Target, a CcdB family protein: MKQGSIFRRPDNEEYPYFVIAQSGQLEDLNTRVIIPFVRWRPSLPGMSKINPGIMIDGERYILMTQLIQTVYLHELDENDFHSYRPEMRDIIVSAVDFLVTGS

Starting nanobody, numbered sequentially along the chain: EVQLVESGGGVVQPGGSLRLSCAASGFTFSSRAMYWYRQAAGIERELIASILRSGSTYYVKSVKGRFTISRDNSENTMYLQMNSLRAEDTGLYYCATRVYEAPWPNGPFHWGQGTLVTVSS

All structures and binding effects described here are computed, not measured.

## Mutant 1: T28->Y + P103->V

The predicted effect of T28->Y + P103->V is to weaken binding. In the parent sequence, T28 in CDR1 has no consistent target contact, while the backbone of P103 in CDR3 hydrogen-bonds to target Y15. Losing the rigid proline may loosen that loop, but the mutant cannot be placed reliably on the target, and neither mutation is tested alone.

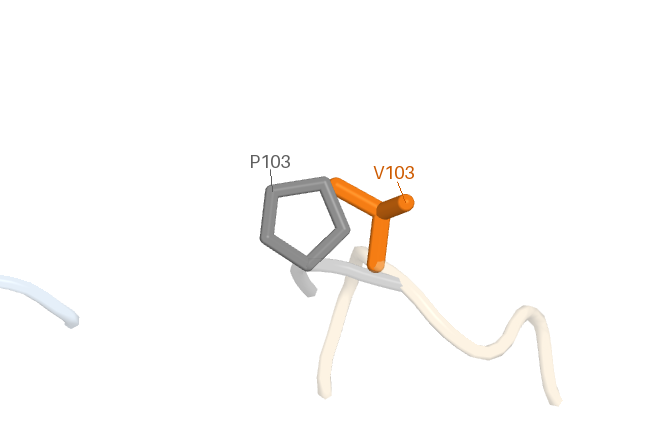
P103->V, with no target residue near enough to draw; close-ups show old side chains in gray, new ones in orange and target residues in blue. Here and below, any dashes link polar atoms that lie close in one sampled model; the text goes by what most predictions agree on, which may be fewer bonds.

## Mutant 2: P105->Q + F109->Y

For binding to the target, P105->Q + F109->Y is predicted to be detrimental. In CDR3, P105 rests against target Y15, P36 and L67 and forms backbone hydrogen bonds to target R9 and N12, whereas F109 only grazes target E75. Polar glutamine may suit the largely nonpolar contacts of position 105 poorly, although no dependable complex emerges to show this.

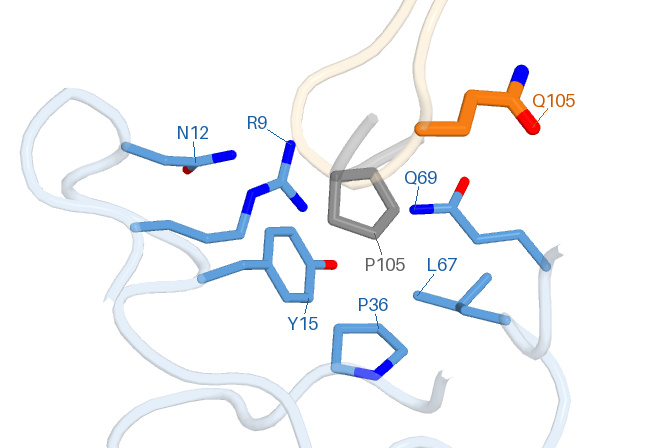
P105->Q with target R9, N12, Y15, P36, L67 and Q69.

## Mutant 3: S54->H

Under S54->H, the computed affinity falls. S54 in CDR2 hydrogen-bonds to target D77 and N79, and its backbone also bonds to D77. The mutant's binding mode is uncertain, but a bulky imidazole probably cannot reproduce the close polar fit of the small hydroxyl.

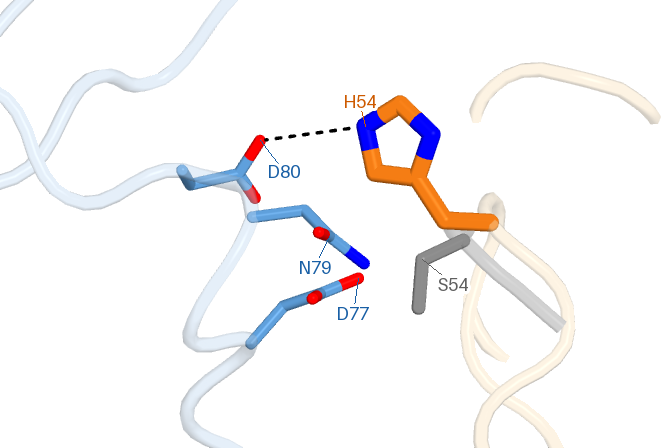
S54->H with target D77, N79 and D80.

## Mutant 4: T28->Y + P105->L

Relative to the parent sequence, T28->Y + P105->L seems to disfavor complex formation in the model. Leucine keeps binder position 105 nonpolar but changes its size and backbone freedom, while tyrosine adds bulk at a CDR1 position with no lasting contact. Without a reliable structure, the loss cannot be assigned to either mutation.

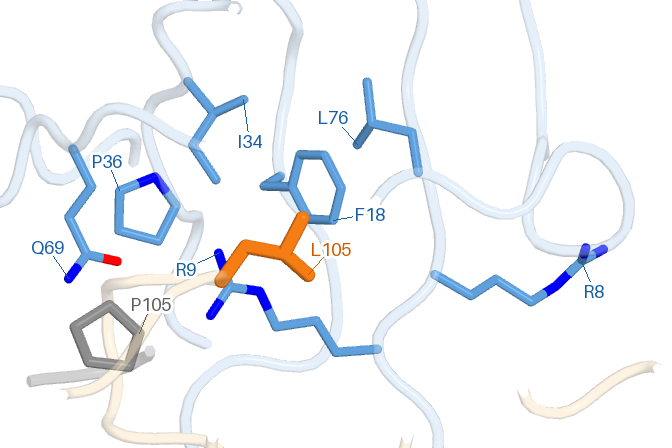
P105->L overlaid on the parent pose, near target R9, F18, I34, P36 and Q69.

## Mutant 5: T28->H + P105->N

The prediction flags T28->H + P105->N for a possible affinity loss. Asparagine puts an amide where the binder's proline meets target Y15, P36 and L67, and burying an amide without hydrogen-bond partners is costly. This remains an inference, since the mutant's placement is unresolved and histidine may contribute.

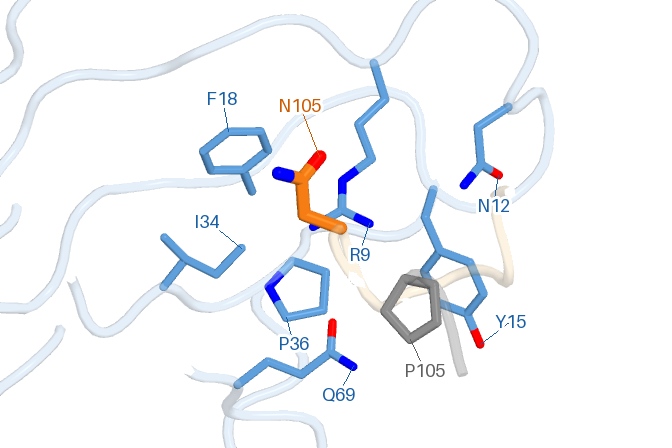
P105->N overlaid on the parent pose, near target R9, Y15, F18, I34 and P36.

## Mutant 6: R98->S + N106->S

According to the prediction, the R98->S + N106->S mutant binds worse than the parent sequence. In the parent's CDR3, R98 forms a salt bridge with target E75, and N106 hydrogen-bonds to target R9 and Q69. Serine lacks the charge of one and the reach of the other, which may explain why no convincing complex is obtained.

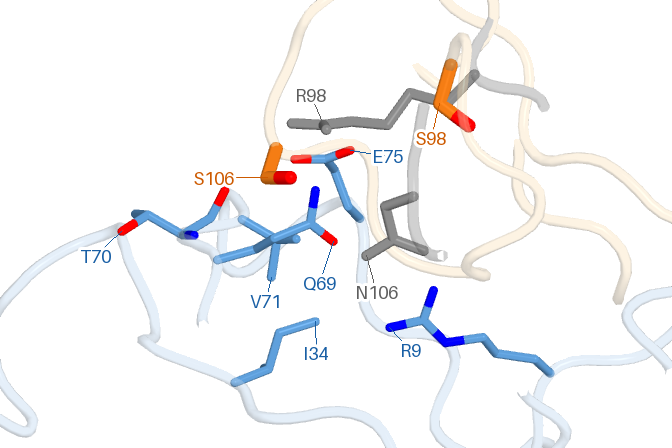
R98->S + N106->S overlaid on the parent pose, near target R9, Q69, T70, V71 and E75.

## Mutant 7: P105->N + N106->H

What P105->N + N106->H does to modelled binding is weaken it. These adjacent CDR3 residues originally combine nonpolar packing with hydrogen bonds to target R9, N12 and Q69. Replacing both may disturb the fit of this segment, although the new contacts cannot be established.

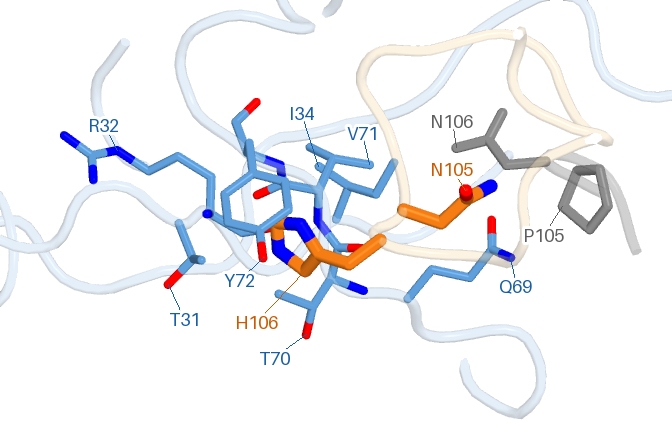
P105->N + N106->H overlaid on the parent pose, near target I34, Q69, T70, V71 and Y72.

## Mutant 8: P105->E + N106->L

P105->E + N106->L is computed to be detrimental to binding. Glutamate brings a charge to the binder position facing target P36 and L67, and leucine removes the amide that bonds to target R9 and Q69. Either mismatch could be responsible, and the mutant has no well-defined bound orientation to distinguish them.

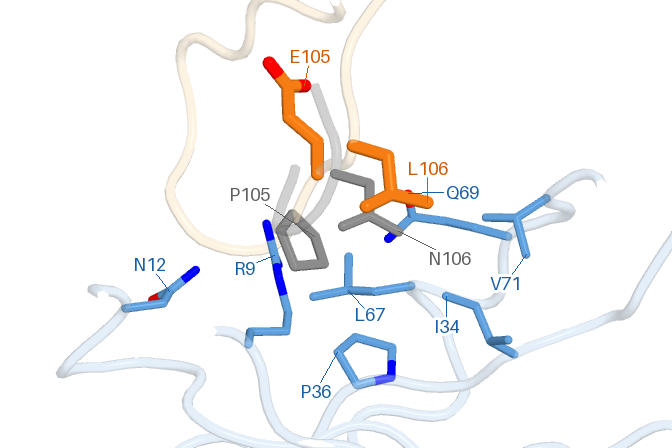
P105->E + N106->L with target R9, I34, P36, L67 and Q69.

## Mutant 9: S31->K + P105->N

Under S31->K + P105->N, predicted affinity moves downward. S31 in CDR1 lies against target D11, where lysine could in principle pair with the acid, but no trustworthy structure supports this. All three mutants carrying P105->N fare worse, which casts suspicion on the asparagine without isolating it.

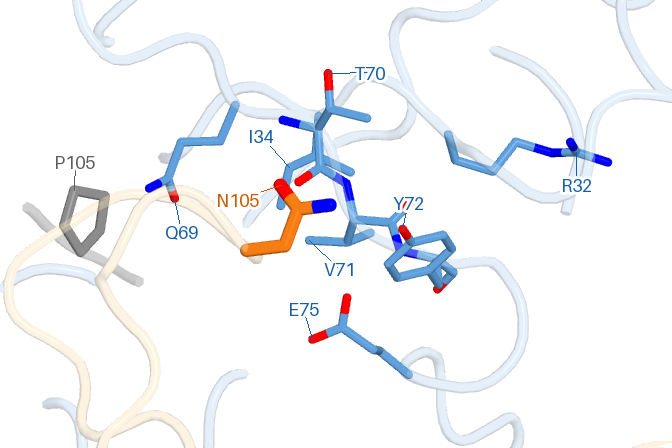
P105->N overlaid on the parent pose, near target I34, Q69, V71, Y72 and E75.

## Mutant 10: E101->N + P105->L

Relative to the parent sequence, E101->N + P105->L is predicted to strongly favor complex formation, and both mutations are carried forward. The binder shifts on the target. In place of the proline's contacts, L105 nestles against target R9, F18, I34 and V71, with a backbone hydrogen bond to target Q69. Binder A102 gains backbone bonds to target R9 and N12 and contact with target Y15, while binder S31, Y35 and L47 lose packing contacts.

Leucine plausibly reaches a hydrophobic patch that proline cannot. Binder position 101 has no persistent contact before or after, but removing its charge may ease the approach to the acidic target loop bearing D11, E13 and E14. Because P105->L also occurs in the unfavorable mutant 4, its effect appears to depend on the accompanying mutation.

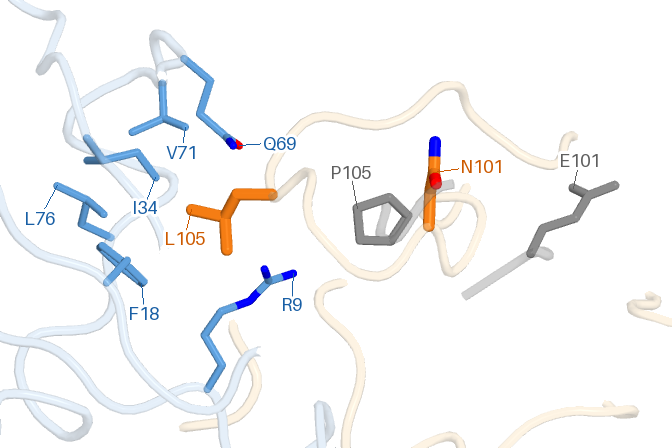
E101->N + P105->L, with the old binder overlaid on the new pose, near target R9, F18, I34, Q69 and V71.

## Mutant 11: P103->G + W104->A

P103->G + W104->A is flagged for a possible large loss of computed affinity. In the new parent sequence, these CDR3 residues together cover target Y15, L67 and Q69, and both backbones hydrogen-bond to target R9. Glycine and alanine remove most of that packing surface and probably make the loop more flexible. No credible bound arrangement remains.

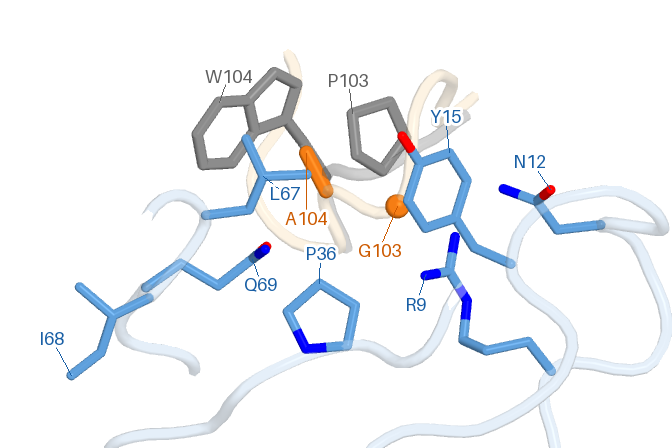
P103->G + W104->A with target R9, Y15, P36, L67 and Q69.

## Mutant 12: Y35->G + Y58->S

The Y35->G + Y58->S mutant is predicted to bind far worse than the parent sequence. Y58 in CDR2 leans on target H74, while Y35 in CDR1 only brushes target E75. These modest contacts do not fully explain so large a loss, and the mutant complex is unresolved. Glycine may also destabilize the nanobody's own strand.

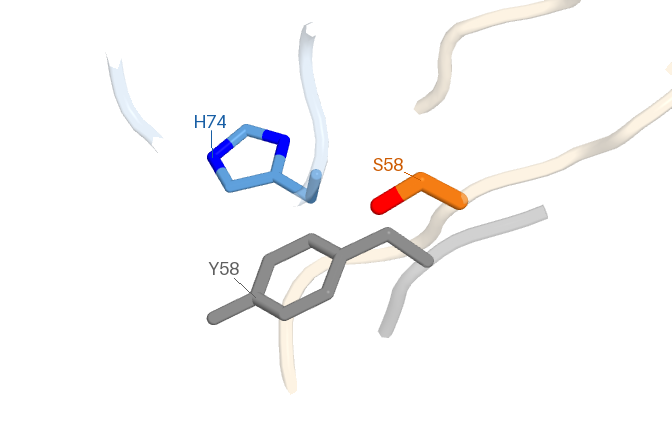
Y58->S with target H74.

## Mutant 13: R98->Y

The expected effect of R98->Y is weaker binding. The salt bridge to target E75 disappears, and tyrosine finds no stable contact in its place. Binder N101 gains hydrogen bonds to the backbone of target E13 and E14, but binder Y100 and A102 lose some packing. This single mutation suggests that a positive charge opposite target E75 matters, consistent with mutant 6.

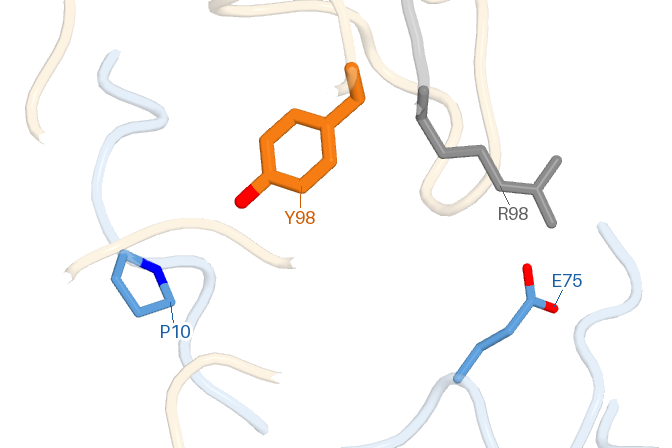
R98->Y with target P10 and E75.

## Mutant 14: A102->S

For binding to the target, A102->S is predicted to be beneficial, and it joins the parent sequence. This CDR3 position keeps its backbone hydrogen bonds to target R9 and N12 but gives up packing against target Y15. Binder R32 now meets target D11, and binder Y100 trades contact with target N12 for packing and a hydrogen bond at target E13. The serine hydroxyl has no evident target partner, so the gain may come from a rearranged loop.

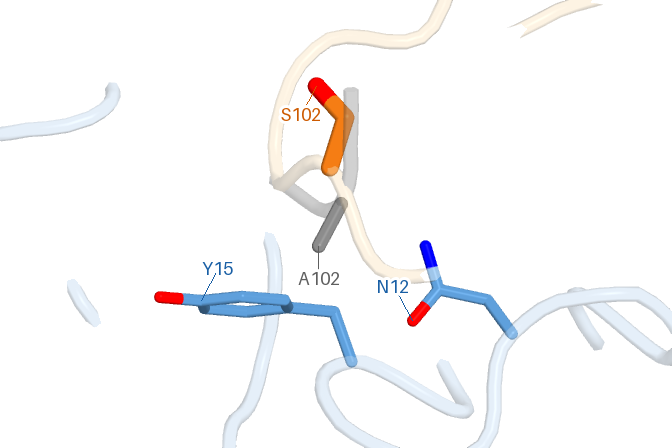
A102->S with target N12 and Y15.

## Mutant 15: L52->K + N106->K

Under L52->K + N106->K, modelled affinity drops sharply. L52 in CDR2 sits against target D77, and binder N106 now only skims target T70 and E75. Despite the nearby acids, the lysines yield no reliable complex. Lost leucine packing or the cost of partly burying a charge may outweigh any attraction.

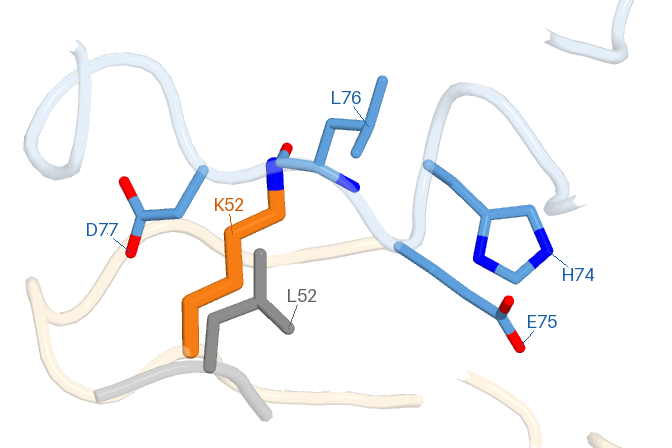
L52->K with target H74, E75, L76 and D77.

## Mutant 16: Y100->P + N101->E

Compared with the parent sequence, Y100->P + N101->E appears in the calculation to disfavor complex formation. In CDR3, Y100 contacts target D11 and hydrogen-bonds to target E13, whereas proline scarcely reaches D11. Binder E101 retains the asparagine's bonds to the backbone of target E13 and E14 but puts a negative charge beside E14, a likely source of repulsion.

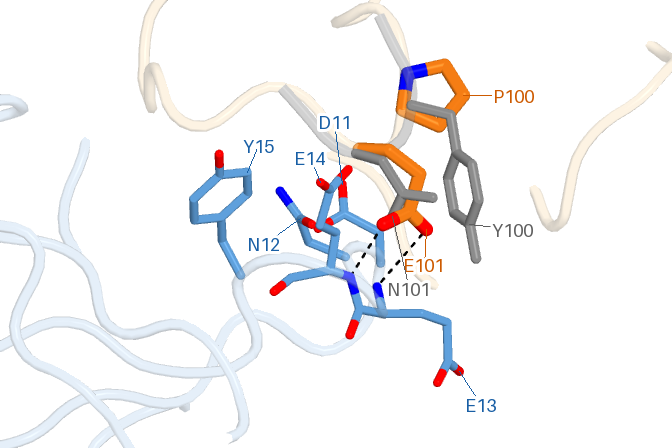
Y100->P + N101->E with target D11, N12, E13, E14 and Y15.

## Mutant 17: Y100->P + F109->L

The prediction flags Y100->P + F109->L for a possible affinity gain, and both mutations are kept. Proline again gives up most of the tyrosine's contacts, and binder position 109 has no regular target contact before or after. In CDR2, R53 gains hydrogen bonds to target D77 and the backbone of target N79. Contacts at the mutated sites do not explain the gain, which may reflect loop shape. Since mutant 16 shares the proline, N101->E is the likelier cause of that earlier loss.

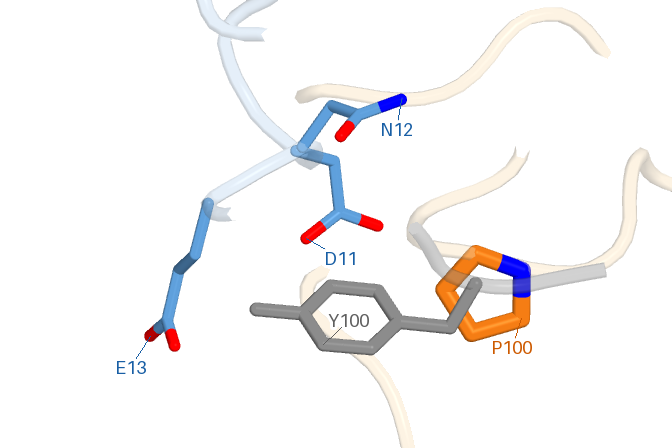
Y100->P with target D11, N12 and E13.

## Final design and target preferences

Mutant 17 is the best design and is predicted to bind far better than the start. It carries Y100->P + N101 in place of E101, together with A102->S + P105->L + F109->L.

Final sequence: EVQLVESGGGVVQPGGSLRLSCAASGFTFSSRAMYWYRQAAGIERELIASILRSGSTYYVKSVKGRFTISRDNSENTMYLQMNSLRAEDTGLYYCATRVPNSPWLNGPLHWGQGTLVTVSS

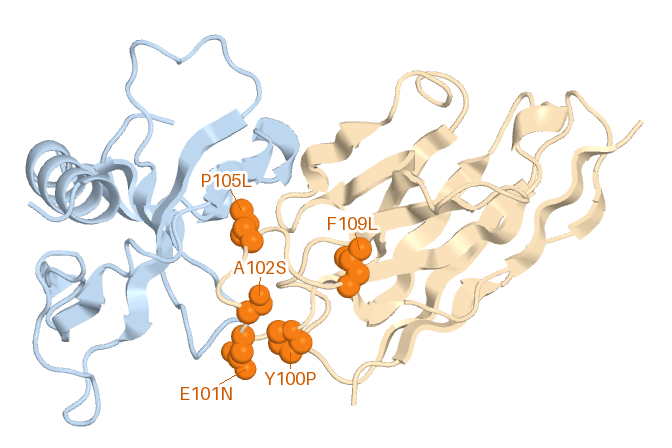
The final complex, with the target in pale blue, the binder in pale orange and side chains that differ from the start as orange spheres.

The predictions favor a CDR3 that combines backbone hydrogen bonds to target R9, N12 and Q69 with nonpolar packing. Binder P103 and W104 supply rings against target Y15 and L67, and L105 reaches target F18, I34 and V71. Just before them, the favored residues are a neutral amide at 101 and serine at 102. Proline at 100 is favored together with leucine at 109.

Around this core, the predictions favor arginines opposite target acids: binder R98 with target E75, as well as the unmutated binder R32 and R53 with target D11 and D80. They also favor keeping a small hydroxyl at binder position 54 and, on evidence from paired mutations, leucine at 52 and tyrosines at 35 and 58.

They disfavor losing the charge at binder position 98, placing histidine at 54, and trimming 103 and 104 together. Less certainly, because none is tested alone, they argue against an acid at 101, polar residues at 105, and lysines at 52 and 106.